How does a protein grip an exposed strand? The strand's backbone offers hydrogen bonds, but a partner must also accommodate the mix of greasy, polar and charged side chains around it. That is the problem a nanobody faces at this site on a DUF192 domain-containing protein from Cyanophyceae. Every structure and outcome here is a computed prediction, untested in the lab.

The target sequence: MADPRGQQLAVTAVTTLGGEEIFLEVAATPQQQALGLMYRDALPDDRGMLFPLGRPRPVSFWMKNVPVALDMVFIYNGTVQGIAADVPPCTADPCPTYGPGDQLIDQVIELRAGRAAELGLSEGDEVVIAPL

The starting nanobody: QVQLQESGGGLVQSGGSLRLSCAASRNILSIYEIGWYRQAPGNQRELVASITNSGIKQYVDSVKGRFTISRDIAENTVYLQMNSLNPEDTAVYYCKGIYGPGVLFDVYWGKGTQVTVSS

Modelled complex:
Amino acid sequence: MADPRGQQLAVTAVTTLGGEEIFLEVAATPQQQALGLMYRDALPDDRGMLFPLGRPRPVSFWMKNVPVALDMVFIYNGTVQGIAADVPPCTADPCPTYGPGDQLIDQVIELRAGRAAELGLSEGDEVVIAPL
Amino acid sequence: QVQLQESGGGLVQSGGSLRLSCAASRNILSIYEIGWYRQAPGNQRELVASITNSGIKQYVDSVKGRFTISRDIAENTVYLQMNSLNPEDTAVYYCKGIYGPGVLFDVYWGKGTQVTVSS
């Protein structure tokens, strides 16, 4: 049974990664970005969550209250800057944070753990995100 | 938004001590983690020590026993006490803060303060 504390967001974007279409729930507001995938079960293989950041800036993510492992794909200007793969849940303080250091990031895609490797994603890959 | 301002750098002889200060523009308990990083010429910026808003401290092995991170909540300031300095500690020292209300953190850096240890 789905945890009612988790959010279900509108699927309003799509991208093709490794030749496969990935449909994206878009965390568009600050509140949606704060909650992210907290309390959510594993995403289907054809789904992800997109965090559009607006102004490019350095960011990090943590896994507190996220019950399943995730892949994090950090993007700037349509190019993958880094991938944090198989990032485990955090159940006790202090929670580690994950990000590509001081690099500017304008979008992040979160996927089911292992999915980035299955899709063959690497730093330097182009990513085009289109509205639905 | 968080602004971080470092101070306390300078020239010191080997074996000496310095205390670095990182003043934050907001209550340091609202910033999840504040840390000290350093960068020597030609090298990547590396962690030295950090402290979470709950008070949990971390140190890189090369400074354990010589450096102490601490804070003064009333002054919104994080300190790095550096003892038994050697020339390998020469670097620009940066304060980093990570701040945000949930799973996503903005990352803030200060402008840095130079520490030079003469032999």
């Amino acid at each position: 049974m789905a945890d009612p504390r988790g959010q279900q967001l509108a699927v309003t974007a799509v991208t093709t990664l490794g030749g496969e279409e990935i449909f994206l729930e878009v965390a568009a507001t600050p509140q949606q970005q704060a909650l992210g995938l907290m309390y959510r079960d594993a995403l289907p293989d054809d789904r992800g969550m997109l965090f559009p950041l607006g102004r490019p800036r350095p960011v990090s993510f943590w896994m507190k209250n996220v019950p399943v492992a995730l892949d994090m794909v950090f993007i700037y200007n349509g190019t993958v800057q880094g991938i944090a793969a198989d990032v485990p849940p955090c159940t006790a303080d202090p929670c580690p944070t994950y990000g590509p250091g001081d690099q500017l990031i304008d979008q992040v895609i979160e996927l089911r753990a292992g999915r980035a490797a299955e899709l063959g994603l690497s730093e330097g890959d182009e990513v085009v995100i289109a509205p639905l | 938004q968080v602004q971080l301002q470092e101070s306390g750098g300078g020239l010191v002889q080997s074996g000496g001590s310095l205390r670095l200060s990182c003043a934050a523009s907001r209550n340091i308990l609202s910033i999840y983690e504040i840390g000290w990083y350093r960068q020597a010429p030609g090298n990547q910026r590396e962690l030295v020590a950090s402290i979470t808003n709950s008070g949990i401290k971390q140190y890189v092995d090369s400074v354990k026993g010589r450096f102490t991170i601490s804070r003064d909540i009333a002054e919104n300031t994080v300190y790095l006490q550096m003892n038994s300095l050697n020339p390998e500690d020469t670097a620009v020292y940066y304060c980093k803060g990570i701040y945000g209300p949930g799973v996503l953190f903005d990352v803030y850096w200060g402008k840095g303060t130079q520490v030079t240890v003469s032999s």

The nanobody's CDR3 loop runs along target residues P58 to W62, pairing backbone to backbone through its own V103, F105 and V107. CDR1 and CDR2 reach a neighboring target loop around D93, P94 and C95. Each mutant is made from the best design so far, the parent, and compared with it.

The first mutation is F105I, at a CDR3 phenylalanine that pairs with the backbone of target S60 and rests against S60, W62 and T97. The mutant scores far below the parent. It cannot be placed on the target with confidence. Isoleucine is also hydrophobic, so the likely issue is shape: a side chain branched next to the backbone replaces a flat ring.

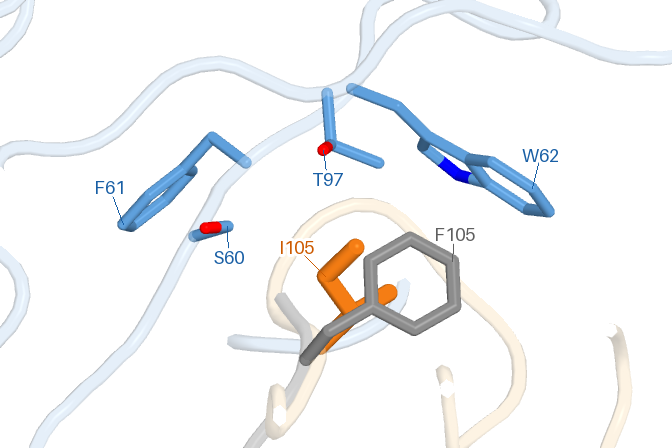
F105I beside target S60, F61, W62 and T97, with the old side chain in gray, the new one in orange and target residues in blue. In every panel, a dashed line is a polar contact in that particular model; some don't hold up in repeat predictions, and the text doesn't count them.

Y32V and I56Y come together. In CDR1, Y32 touches target W62 and hydrogen-bonds to the C95 backbone; in CDR2, I56 lies against target D93 and P94. Predicted binding is weaker. The new residues still reach W62 and P94, but the C95 bond and D93 contact disappear, and either mutation could be responsible.

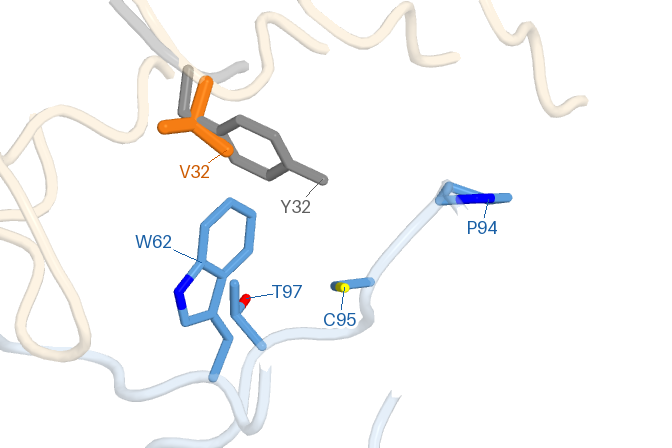
Y32V with target W62, P94, C95 and T97.

Y32F removes the hydroxyl from the tyrosine that bonds to target C95, while F105V replaces the ring lying on target S60, W62 and T97. This pair scores far below the parent, and no reliable binding arrangement emerges. Valine branches as isoleucine does, which casts suspicion on F105V, though Y32F may contribute.

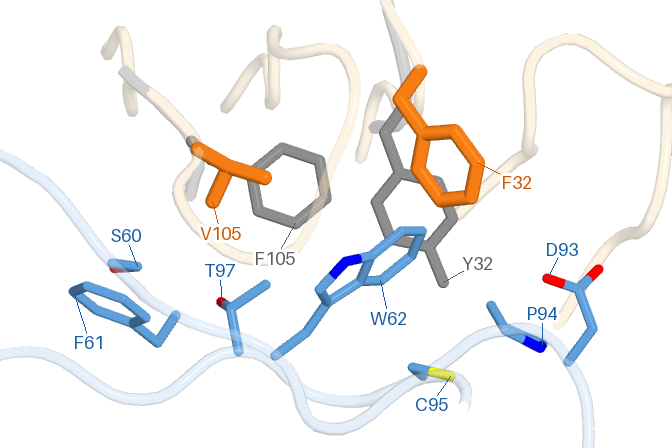
F105V and Y32F near target S60, W62, C95 and T97.

L104S and V107F both alter CDR3. L104 nestles among target Q33, L53, V59 and F61, while V107 pairs with the target's P58 backbone and touches P58, V59 and S60. Predicted binding is much weaker, with the nanobody's position left uncertain. Serine may leave a greasy pocket unfilled, or phenylalanine may crowd the strand; the pair cannot separate these possibilities.

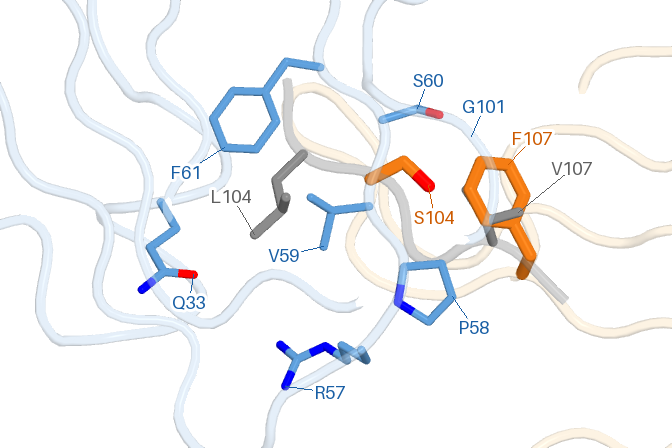
L104S and V107F with target Q33 and the stretch from R57 to F61.

P101D changes a CDR3 proline that only grazes target A34. The mutant scores above the parent and takes its place. Aspartate makes the same glancing contact, so the contacts do not explain the gain. Releasing proline's backbone constraint might let the loop settle more comfortably.

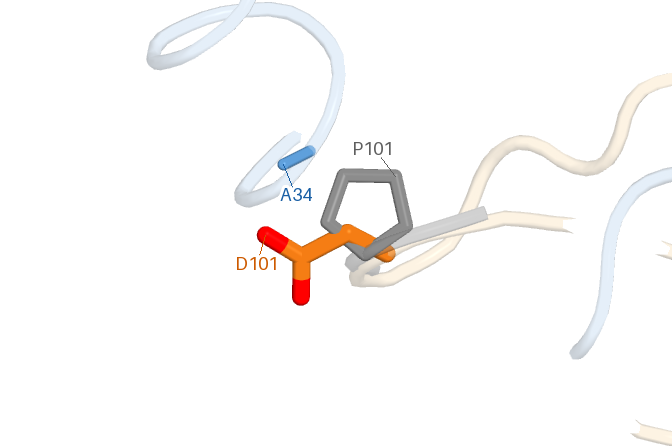
P101D next to target A34.

F105Q puts a polar amide in place of the ring against target S60, W62 and T97. Predicted binding weakens. Glutamine keeps the backbone pairing, touches W62 and adds a hydrogen bond to S60, but loses T97. The added bond apparently cannot make up for a broad aromatic surface.

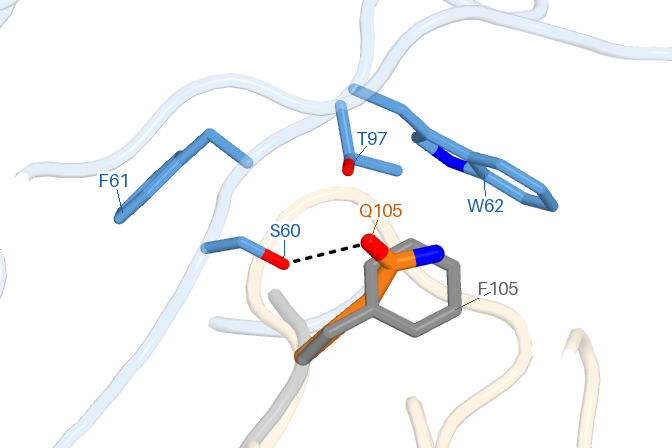
F105Q among target S60, F61, W62 and T97.

L104Y exchanges the leucine in the pocket of target Q33, L53, V59 and F61 for tyrosine. It scores far below the parent. Tyrosine retains those neighbors and hydrogen-bonds to target Q33 and R57, but binder V103 loses its backbone bond to A34 and its packing against W62, and binder F105 stops packing against S60. The larger ring probably fits only by displacing the surrounding loop.

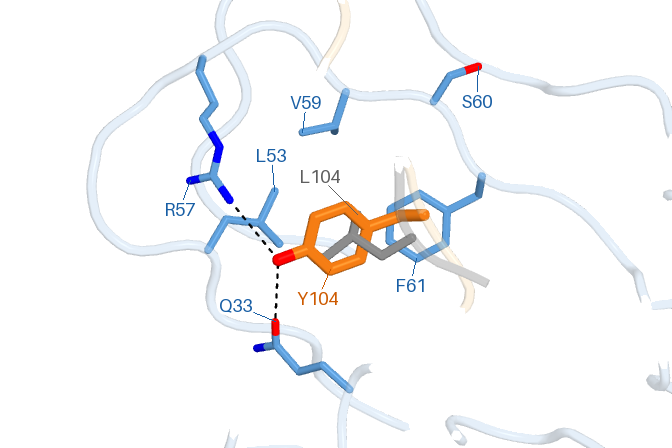
L104Y with target Q33, L53, R57, V59 and F61.

I98Q replaces a CDR3 isoleucine that, in this parent, just brushes target T97. Predicted binding is stronger, and the mutation is carried forward alongside P101D. Glutamine sits against T97 and hydrogen-bonds to both it and target S60, although binder L104 loses touch with L53. The gain could come from an amide meeting hydroxyl groups, or simply from a better-fitting shape.

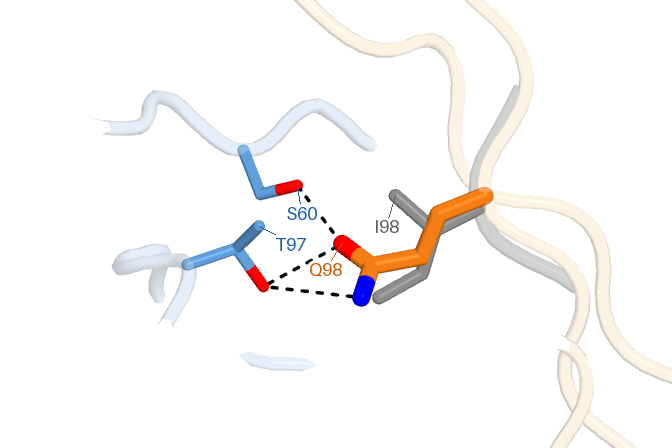
I98Q beside target S60 and T97.

Q98L then swaps that glutamine, with its bonds to target S60 and T97, for a nonpolar residue. The mutant scores about level with the parent, so Q98 stays. Leucine contacts T97 without the hydrogen bonds, suggesting that they are dispensable. Unlike isoleucine, neither glutamine nor leucine branches next to the backbone, which may be what suits this position.

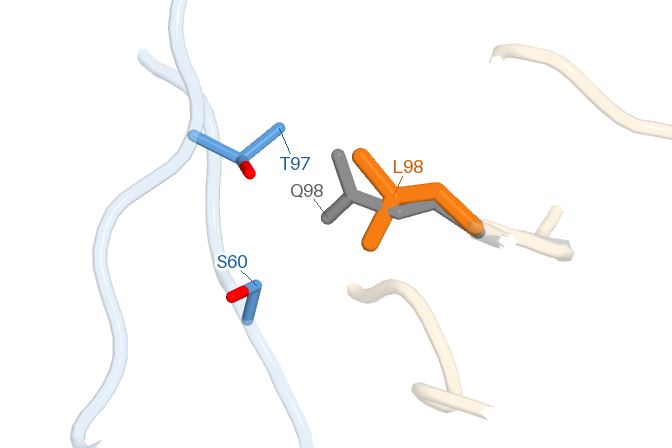
Q98L beside target S60 and T97.

V107Y changes the valine that pairs with the target's P58 backbone and lies along P58, V59 and S60. Predicted binding is far weaker. Tyrosine reaches out to hydrogen-bond with target G101 and D102, but the P58 backbone bond is gone, as is the packing of binder Q98 on T97 and binder F105 on S60. As with L104Y, new side-chain bonds seem to come at the expense of the loop's alignment.

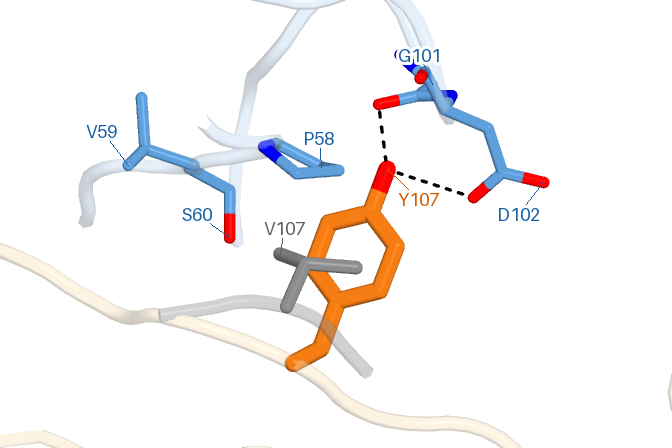
V107Y with target P58, V59, S60, G101 and D102.

F105L offers leucine to the surface of target S60, W62 and T97 that phenylalanine covers. This one scores below the parent. The backbone bond to S60 survives, but the side chain now rests only on T97. Leucine appears to preserve the strand pairing while lacking the reach to engage the tryptophan.

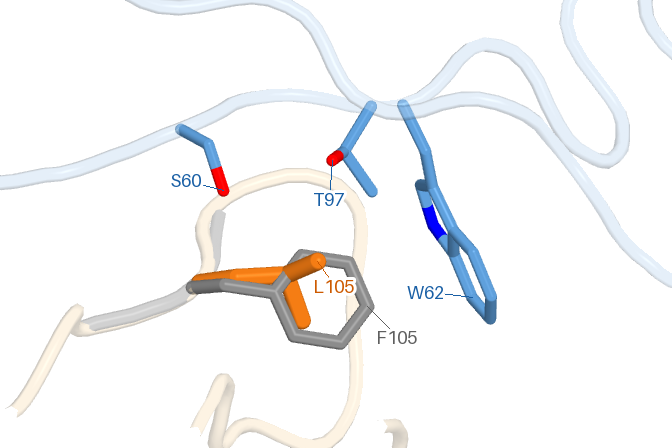
F105L near target S60, W62 and T97.

F105R trades the same ring, against target S60, W62 and T97, for a long, positively charged side chain. Predicted binding falls sharply, and the model finds no trustworthy complex. Arginine can stack on tryptophan, but here the cost of taking its charge out of water may outweigh any such benefit.

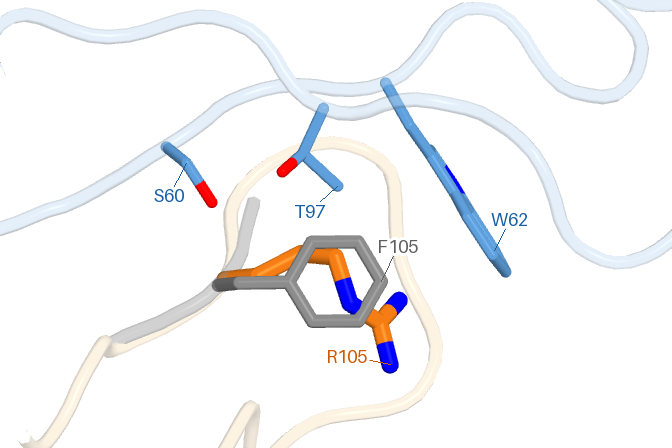
F105R near target S60, W62 and T97.

T52V and I56H both lie in CDR2, where T52 skims target P94 and I56 contacts target D93 and P94. The mutant scores above the parent, and both mutations are kept. V52 now presses against P94, while H56 keeps its proline contact and hydrogen-bonds to D93. Binder Y32 also gains contact with T97, and binder S54 bonds to D93. Nonpolar surface for the proline and donors for the aspartate make a plausible match, though neither mutation can be credited alone.

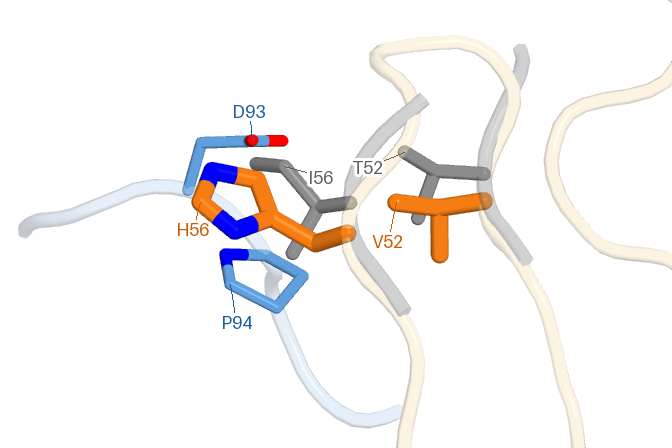
T52V and I56H with target D93 and P94.

Y32H and V107I are made together. Y32 now touches target W62 and T97 and bonds to the C95 backbone, while V107 lies on target P58 and V59, pairing with the P58 backbone. Predicted binding is weaker. Isoleucine preserves the valine's contacts, whereas histidine keeps only W62. That points toward Y32H, without excluding a cost from the bulkier isoleucine.

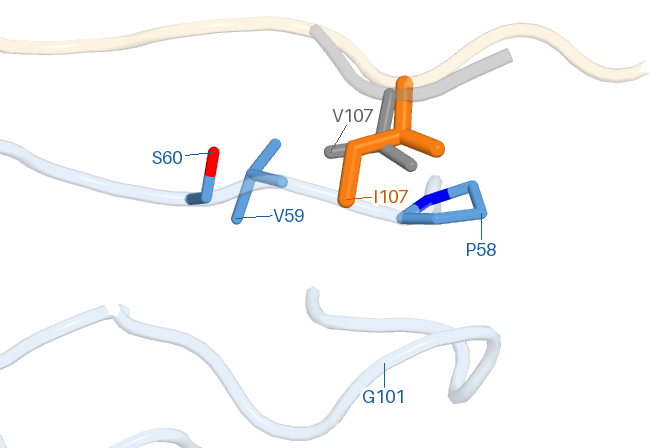
V107I alongside target P58, V59, S60 and G101.

Y32S, on its own, replaces the tyrosine spanning target W62, C95 and T97 with serine. The result scores far below the parent. Serine makes no lasting contact with the target. It still has a hydroxyl, but presumably the ring is needed both to supply packing surface and to carry that group as far as C95.

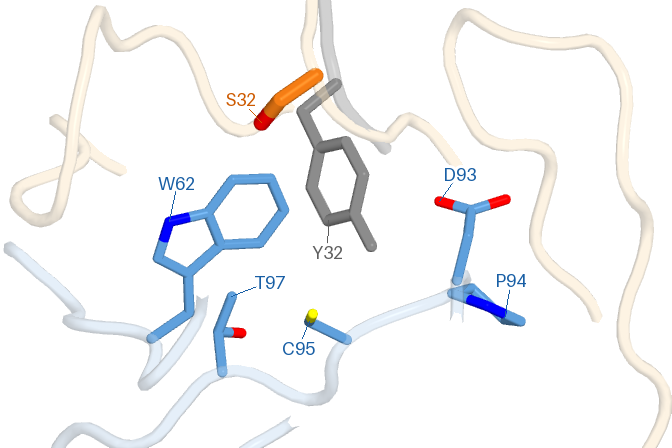
Y32S with target W62, D93, P94, C95 and T97.

E33D shortens a CDR1 glutamate that has only marginal contact with target T97. Predicted binding is much weaker, and no dependable placement is found. The charge is unchanged, and the contacts do not account for so large an effect. Perhaps glutamate helps organize the nanobody's own loops.

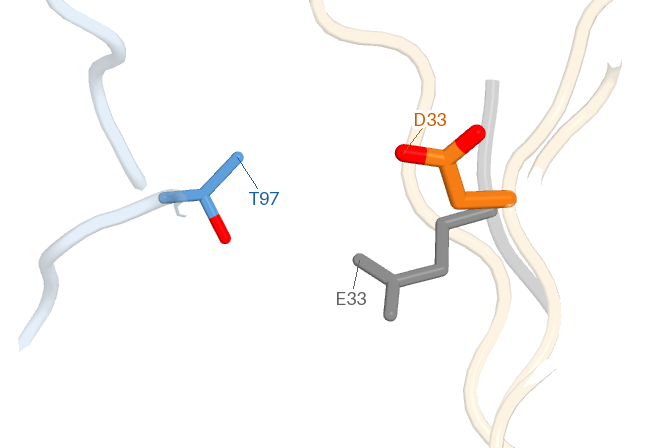
E33D near target T97, with the mutant laid onto the parent's pose.

G102R adds a side chain to the CDR3 glycine whose backbone hydrogen-bonds to target W62. The mutant scores far below the parent, with no convincing bound structure. There may be no room for arginine, or the loop may need a backbone bend that glycine adopts more easily.

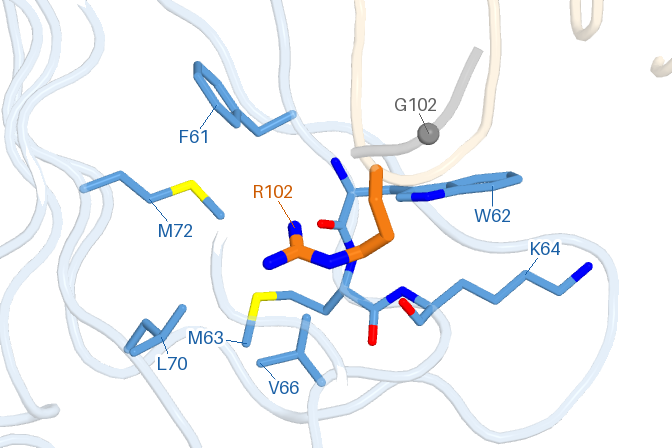
G102R overlaid on the parent's pose, near target F61, W62, M63, K64 and V66.

The best design overall is the mutant that adds T52V and I56H to P101D and I98Q. It scores far above the starting nanobody, and its interface is predicted with confidence.

Its sequence: QVQLQESGGGLVQSGGSLRLSCAASRNILSIYEIGWYRQAPGNQRELVASIVNSGHKQYVDSVKGRFTISRDIAENTVYLQMNSLNPEDTAVYYCKGQYGDGVLFDVYWGKGTQVTVSS

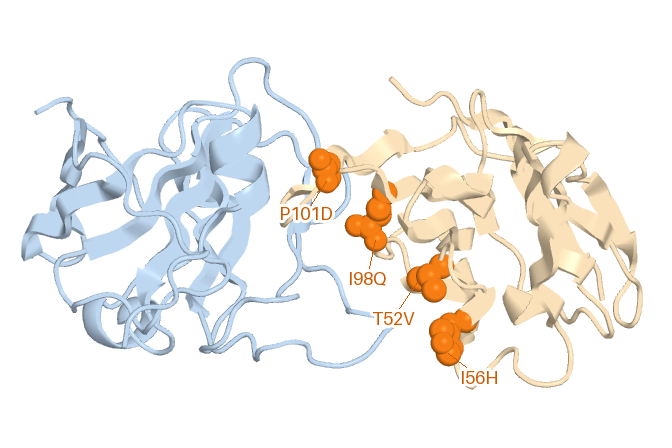
The whole final complex, with the target in pale blue, the nanobody in pale orange and the side chains changed by T52V, I56H, I98Q and P101D as orange spheres.

The predictions favor a binder whose CDR3 stays paired with the target backbone through V103, F105 and V107. Phenylalanine at binder position 105, spanning target S60, W62 and T97, beats every replacement tried. Modest aliphatic side chains suit binder positions 104 and 107, and glycine is preferred to arginine at 102. At the rim, binder D106 and R45 form modelled salt bridges with target R57 and D102, respectively, though no mutant tests their worth.

Around that core, the predictions favor tyrosine at binder position 32 to link target W62 and C95, glutamate at 33, glutamine or leucine at 98 against target T97, and aspartate over proline at 101. Valine at 52 and histidine at 56, taken together, suit the target's D93 and P94. The changes to avoid are removing the rings at binder positions 32 and 105, shortening E33, and putting bulky aromatics at 104 or 107, where tyrosine gains side-chain hydrogen bonds but costs the loop part of its backbone pairing.